A lone tryptophan, sharing a helix with a phenylalanine, marked the modelled binding site on the target, a DnaA N-terminal domain-containing protein from the Bacillus cereus group. The binder was a nanobody. All structures and binding effects described here were predicted by computation, and none was measured.

Target sequence: MLNQSKWDKIKEEVKKIVSMTSYATFVKNTSYIQDGDVLLIVSPNDFQRGWLAKNYTTLFSDTVAEVNGKRMEIKFVADDKTEQPLEKEVIKEEDGTERTLKEYLLNRVSELTDKVETLEKTVLKLMNNQNEVNKD

Starting nanobody sequence: QVQLQESGGGLVQPGGSLRLSCAASGFISSDYLEYWVRQAPEKGLEWVSTIFGNGGYTYYKDSVKGRFTVSRDNAKNTLYLQMNSLKPEDAAQYYCATEDFSYGPKVYRGQGTQVTVSS

The predicted pose of the binder on its target:
């Protein structure tokens, strides 16, 4: 399980590999959220997220595995709190990967809702089967 | 091609203000990353500020945050660095640089403009 201390160490290891300007611009202000075996690396905007995903996926994946002791699936997301002042064009990942924290969380809620509905149906079916067995 | 021309440097007292300009020749790329860097005598190059997303996103070295403001005028294709509350340690040759992502990173840099801070 990652904690803030390990996250800080991950960023320190990345700092040793990338240039001063790249670290200051693209890495220093990132944060993390852990969702099970998935590590979300959170950027303050979509442009920064895209740049990290393009250039630093392998670097972060390897560094996280080294510091954490266990490899994690990495996703880069953007926190939209700092909206661009200009109207922005729609940007979509080629593989359909969620690029914003909001999109990721909404998708995750949808997945969990489906699982709950499936479990509810399963429980109801088991309860009905138990009632029929008890009817002689 | 992009050519960069810095201006606006000069001599100022501590606590004073200067506004640096960086005029670019050429049309604006939608994927433009622009930097201010500086170099004091006998010291290495130091990152100061980054702007990208046509001015929507800005980043600052900790020691200048709150005192310096990077901005751009997209119509004039001009980058600015407003420097307030200047300190002797801010004295340096200031350079603007740009990085174009469109076809892989390609960096352009101007000749620089001198900022001198003296009491």
């Amino acid at each position: 399980m990652l904690n803030q201390s390990k996250w800080d160490k991950i960023k320190e290891e990345v700092k040793k590999i990338v240039s001063m300007t790249s670290y200051a611009t693209f890495v220093k202000n990132t944060s993390y959220i852990q969702d099970g075996d998935v590590l979300l690396i959170v950027s303050p905007n979509d442009f920064q997220r895209g740049w990290l995903a393009k250039n630093y996926t392998t670097l972060f994946s390897d560094t996280v595995a080294e510091v954490n002791g266990k490899r994690m699936e990495i996703k880069f997301v953007a926190d939209d709190k700092t909206e661009q002042p200009l109207e922005k064009e729609v940007i979509k990942e080629e593989d359909g990967t969620e690029r914003t924290l909001k999109e990721y969380l909404l998708n995750r809620v949808s997945e969990l809702t489906d699982k709950v509905e499936t479990l509810e149906k399963t429980v109801l079916k088991l309860m009905n089967n138990q009632n029929e067995v008890n009817k002689d | 091609q992009v050519q960069l021309q810095e201006s606006g440097g000069g001599l100022v007292q501590p606590g004073g203000s200067l506004r640096l300009s960086c005029a670019a020749s050429g049309f604006i790329s939608s994927d433009y990353l622009e930097y201010w860097v500086r170099q004091a005598p006998e010291k290495g190059l130091e990152w100061v500020s980054t702007i990208f997303g046509n001015g929507g996103y800005t980043y600052y070295k900790d020691s200048v945050k709150g005192r310096f403001t990077v901005s751009r005028d997209n119509a004039k294709n001009t980058l600015y660095l407003q420097m307030n509350s200047l300190k002797p340690e801010d004295a340096a040759q200031y350079y603007c640089a740009t990085e174009d992502f469109s076809y892989g990173p390609k960096v352009y840099r101007g000749q620089g403009t001198q900022v001198t801070v003296s009491s």

Residues were numbered sequentially along each chain, not by an antibody convention. Initially, binder Leu33 and Tyr35 in CDR1, framework Trp47 and CDR2 Thr50 covered the target's helical stretch from Met20 to Phe26. Binder Phe52, Tyr57 and Tyr59 in CDR2 faced the region around target Asn45, Phe47 and Gln48, while CDR3 Phe101 met the tryptophan, Trp51. Each round mutated the best design so far, called the template.

## Round 1: position 50

Thr50Ser raised predicted affinity and entered the template. Like threonine, serine lay against target Thr25 and hydrogen-bonded to it, and binder Leu33 now reached Thr25 as well. Removing a methyl group while keeping the hydroxyl may have allowed a closer fit to the helix.

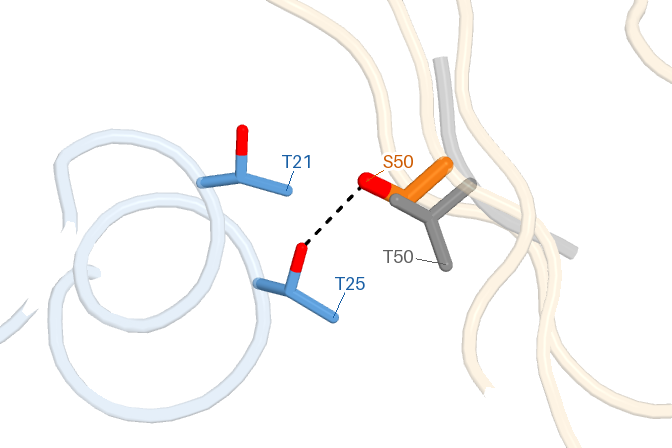
Thr50Ser, with the old side chain in gray, the new one in orange and target Thr21 and Thr25 in blue. The close-ups each come from a single predicted structure, whose polar contacts are dashed; the discussion ignores those that don't recur across predictions.

## Round 2: positions 50 and 59

With Ser50Thr and Tyr59Asp, predicted affinity fell sharply. Binder Tyr59 had rested on target Thr25 and hydrogen-bonded to Asn45 and Gln48, a span that a short, charged aspartate probably could not cover. The variant had no reliable pose, however, and restoring the less favorable threonine may have contributed.

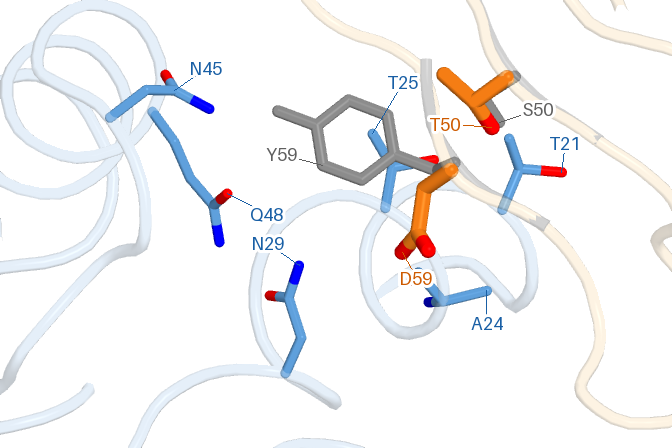
Tyr59Asp and Ser50Thr, overlaid on the template's pose near target Thr25, Asn45 and Gln48.

## Round 3: positions 59 and 99

Tyr59Asn with Glu99Tyr was predicted to be very harmful, and the complex could not be modelled with confidence. Asparagine can form hydrogen bonds but lacks tyrosine's ring and reach. In CDR3, Glu99 had only grazed target Ser19 and Ser22, where a bulky ring may have fitted poorly. Either mutation could have been responsible.

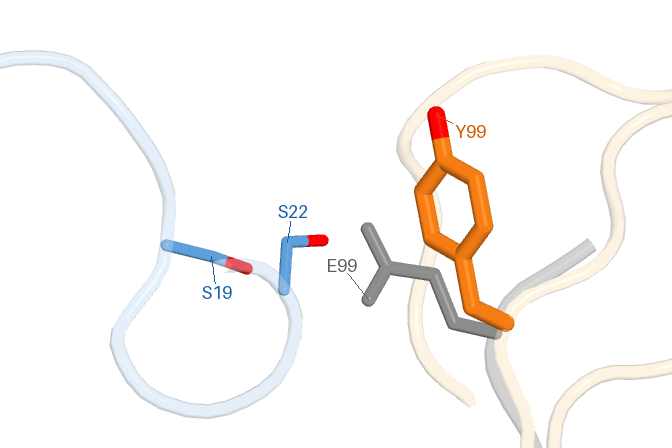
Glu99Tyr, superimposed on the template's pose beside target Ser19 and Ser22.

## Round 4: position 57

Tyr57Arg alone greatly lowered predicted affinity. The tyrosine had lain against target Asn45 and Phe47, whereas the arginine variant found no convincing placement. A flexible, positively charged side chain was presumably a poor substitute for a flat ring on this surface.

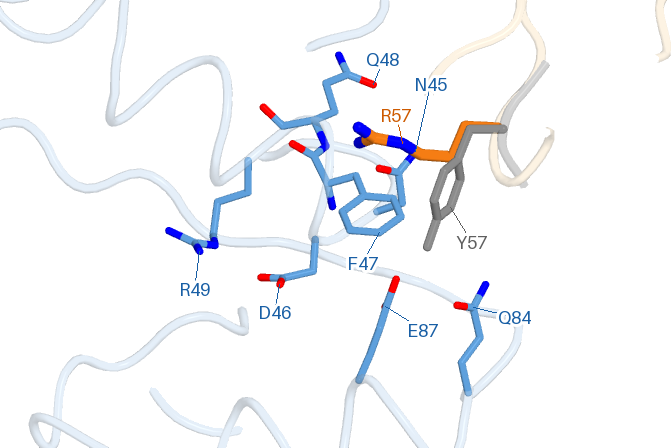
Tyr57Arg, placed on the template's pose among target residues including Asn45, Phe47 and Arg49.

## Round 5: positions 52 and 57

Phe52Ile and Tyr57Trp together were predicted to be helpful, and both were carried forward. Binder Phe52 had touched target Phe26, Phe47 and Trp51, and isoleucine kept only the phenylalanines. Tryptophan preserved the contacts with target Asn45 and Phe47, while binder Leu33 lost Phe26. The contacts alone did not explain the gain, and this round could not assign it to either mutation.

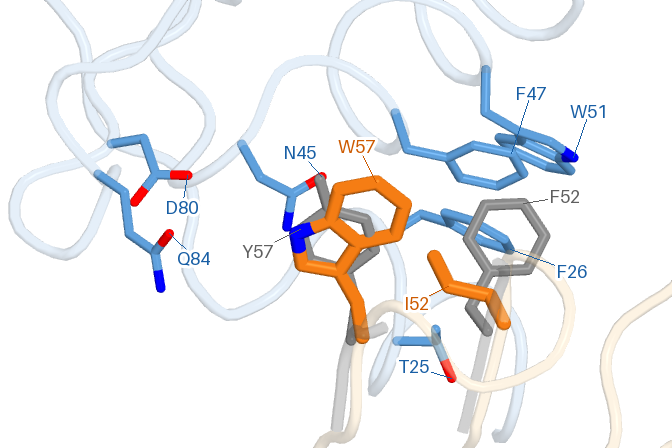
Phe52Ile and Tyr57Trp with target Phe26, Asn45, Phe47 and Trp51.

## Round 6: positions 33 and 57

Leu33Asn with Trp57Phe caused a large fall in predicted affinity, and no dependable pose emerged. Binder Leu33 had covered target Thr21 and Thr25, whose methyl groups may suit leucine better than a polar amide. Phenylalanine kept a ring at position 57 but lacked the polar group of tryptophan or tyrosine, which might matter beside target Asn45. The two effects were not separated.

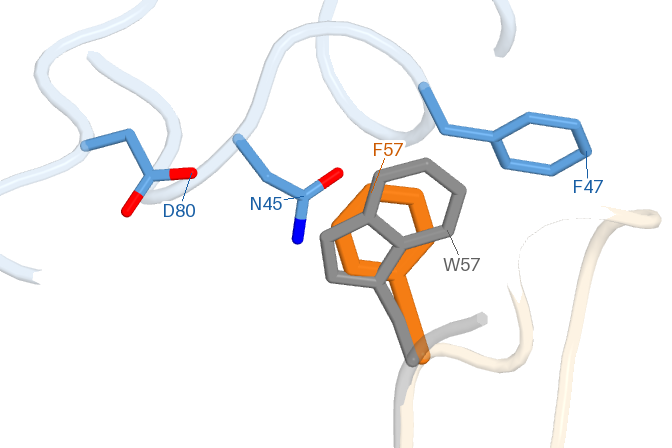
Trp57Phe, overlaid on the template's pose near target Asn45, Phe47 and Asp80.

## Round 7: positions 35 and 57

The pairing of Tyr35Thr and Trp57Glu was predicted to be strongly harmful. Binder Thr35 still touched target Thr21, but Glu57 kept Phe47 without Asn45, and binder Tyr59 lost its hydrogen bond to Gln48. New contacts did not compensate: binder Leu33 met target Phe26, Val37 met Met20, and Glu99 hydrogen-bonded to Ser22. Replacing a ring with a charge beside Phe47 was a plausible cause, although the smaller residue 35 may also have mattered.

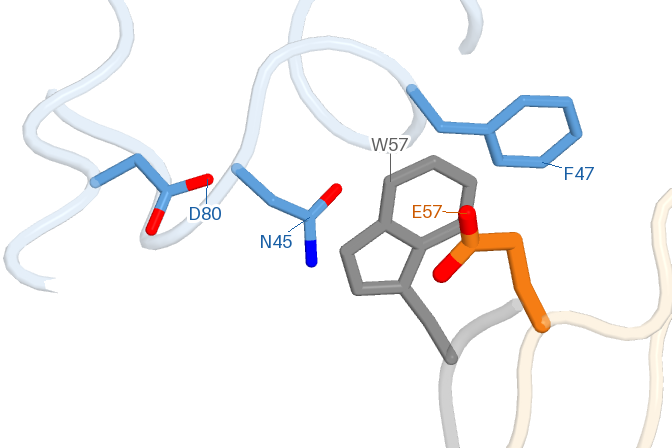
Trp57Glu with target Asn45, Phe47 and Asp80.

## Round 8: position 52

After the reversion Ile52Phe, predicted affinity fell. Isoleucine had contacted target Phe26 and Phe47, but phenylalanine reached only Phe47, with binder Leu33 picking up Phe26. This isolated a preference for isoleucine, at least alongside binder Trp57, perhaps because a compact, branched side chain fitted better against the target's rings.

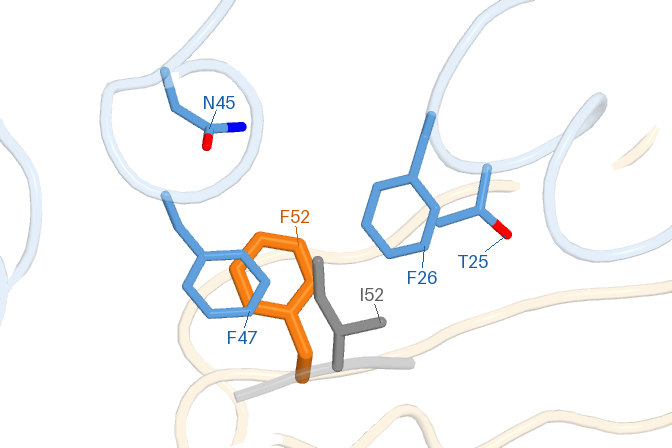
Ile52Phe beside target Thr25, Phe26, Asn45 and Phe47.

## Round 9: positions 50 and 57

Ser50Thr and Trp57Ile lowered predicted affinity substantially. Threonine kept the hydrogen bond to target Thr25, but binder Leu33 exchanged target Thr21 and Thr25 for Phe26. Ile57 touched target Phe47 and no longer Asn45. Both mutations may have hurt, one by disturbing the fit to the helix and the other by covering less surface.

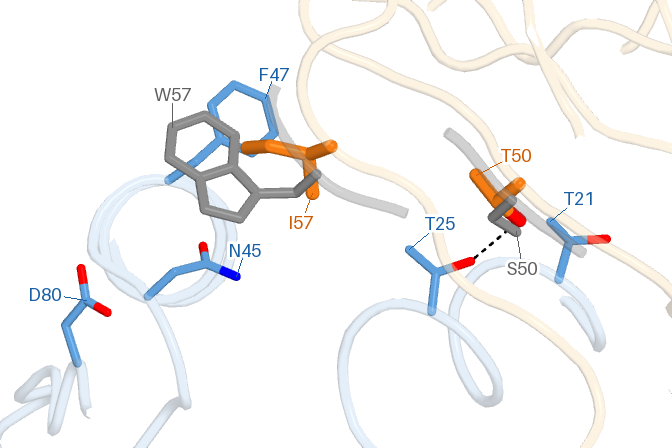
Trp57Ile and Ser50Thr with target Thr21, Thr25, Asn45 and Phe47.

## Round 10: positions 30 and 57

With Ser30Asp and Trp57Tyr, predicted affinity rose, and the variant became the template. Tyrosine lay against target Asn45 and Phe47 as tryptophan had. Position 30 in CDR1 made no persistent target contact before or after. The contacts therefore left the gain unexplained, and it could have come from the smaller ring, an indirect effect of the new charge, or both.

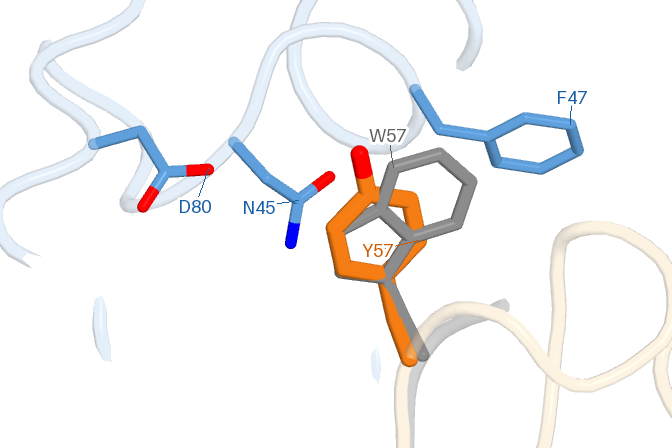
Trp57Tyr beside target Asn45, Phe47 and Asp80.

## Round 11: positions 52 and 101

Combining Ile52Phe with Phe101Leu was predicted to do considerable harm and left the pose uncertain. Binder Ile52 had bridged target Phe26 and Phe47, and binder Phe101 had bridged Phe26 and Trp51. Phenylalanine at 52 had already been unfavorable in round 8, and losing the CDR3 ring may have further loosened the fit to this aromatic patch.

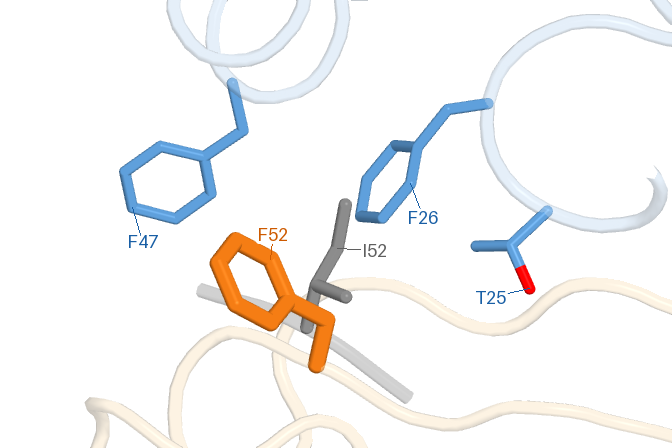
Ile52Phe with target Thr25, Phe26 and Phe47.

## Round 12: position 50

Ser50Asn by itself sent predicted affinity steeply down. Serine had sat against target Thr25 and hydrogen-bonded to it, while the asparagine variant could not be placed reliably. Together with round 1, this suggested a tight space in which a small hydroxyl side chain worked better than a larger polar one.

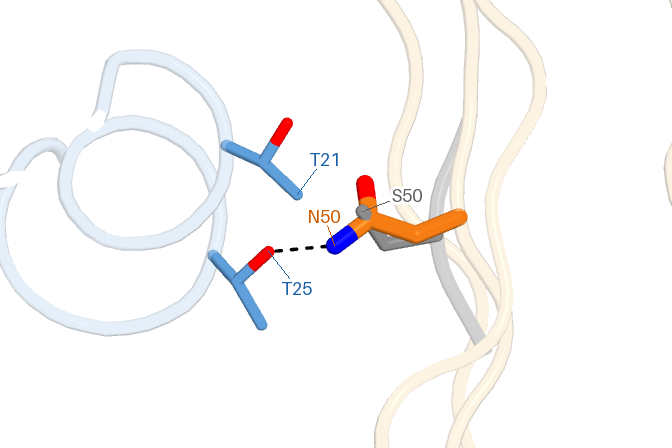
Ser50Asn near target Thr21 and Thr25.

## Round 13: positions 35 and 57

Tyr35Arg with Tyr57Leu was predicted to be highly harmful, and no trustworthy complex was obtained. The mutations removed the rings that had met target Thr21 and target Asn45 and Phe47, respectively. Burying arginine's charge may have been costly, and leucine may have been too short, but neither was tested alone.

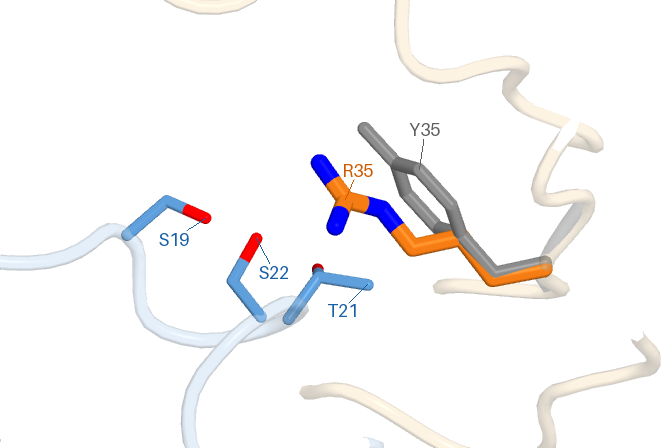
Tyr35Arg, superimposed on the template's pose near target Ser19, Thr21 and Ser22.

## Round 14: positions 50 and 57

When Ser50Thr was paired with Tyr57Ile, predicted affinity fell far below the template's. As in round 9, threonine retained its hydrogen bond to target Thr25, and Ile57 kept Phe47 but lost Asn45. Binder Leu33 again left target Thr21 and Thr25, and binder Ile52 also lost Phe26, suggesting that the pair disturbed packing beyond the mutated positions.

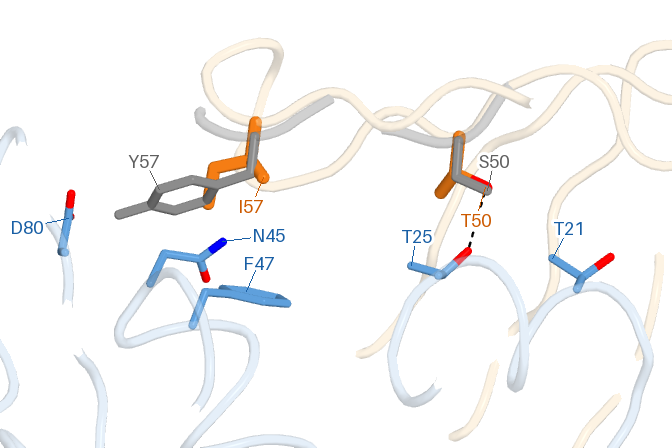
Tyr57Ile and Ser50Thr with target Thr21, Thr25, Asn45 and Phe47.

## Round 15: positions 57 and 59

Tyr57Leu and Tyr59Leu together were predicted to be severely harmful, with no well-defined pose. Binder Tyr57 had covered target Asn45 and Phe47, while Tyr59 had leaned on Thr25 and Gln48 and hydrogen-bonded to Asn45 and Gln48. Leucine offers neither a flat face nor a hydroxyl, so hydrophobicity alone appeared insufficient at one or both positions.

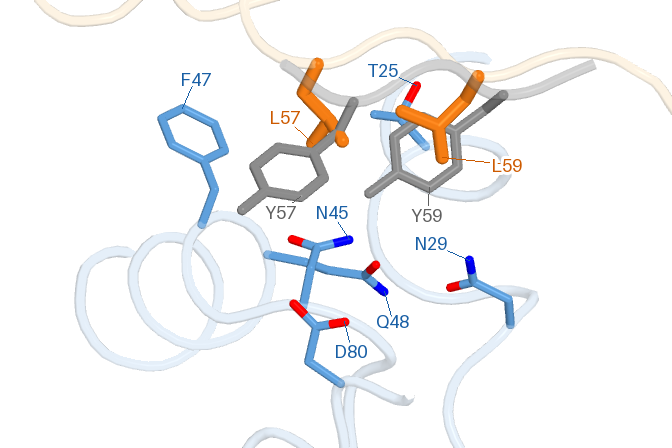
Tyr59Leu and Tyr57Leu, overlaid on the template's pose near target Thr25, Asn45, Phe47 and Gln48.

## The final design and the target's preferences

The best design came from round 10 and differed from the start by Ser30Asp, Thr50Ser and Phe52Ile. Its predicted affinity was far higher than the starting nanobody's, and its interface was modelled with moderate confidence.

Final nanobody sequence: QVQLQESGGGLVQPGGSLRLSCAASGFISDDYLEYWVRQAPEKGLEWVSSIIGNGGYTYYKDSVKGRFTVSRDNAKNTLYLQMNSLKPEDAAQYYCATEDFSYGPKVYRGQGTQVTVSS

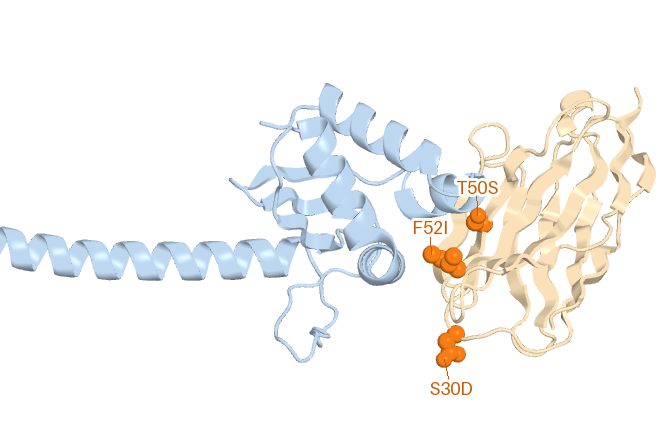
The final complex, with the target in pale blue, the binder in pale orange and the side chains that differ from the start as orange spheres.

The predictions favored an interface centered on CDR2. This meant a small serine at binder position 50 to hydrogen-bond to target Thr25, and isoleucine at 52 against target Phe26 and Phe47. At 57, the better designs had tyrosine or tryptophan covering target Asn45 and Phe47. At 59, they kept tyrosine, which combined packing against target Thr25 with hydrogen bonds to Asn45 and Gln48.

Around this core, binder Leu33, Tyr35 and Trp47 supplied hydrophobic and aromatic surface along the target's helical stretch from Met20 to Thr25, and binder Phe101 met target Phe26 and Trp51. Binder Asp31 added a hydrogen bond to target Trp51 and a salt bridge with Lys54. Positions 31 and 47 were never varied, and 30, 33, 35, 59, 99 and 101 changed only in pairs, so their individual requirements remained less certain.

The predictions argued most directly against threonine or asparagine at 50, phenylalanine at 52 and arginine at 57. They also disfavored every variant that removed an aromatic ring from position 35, 57, 59 or 101.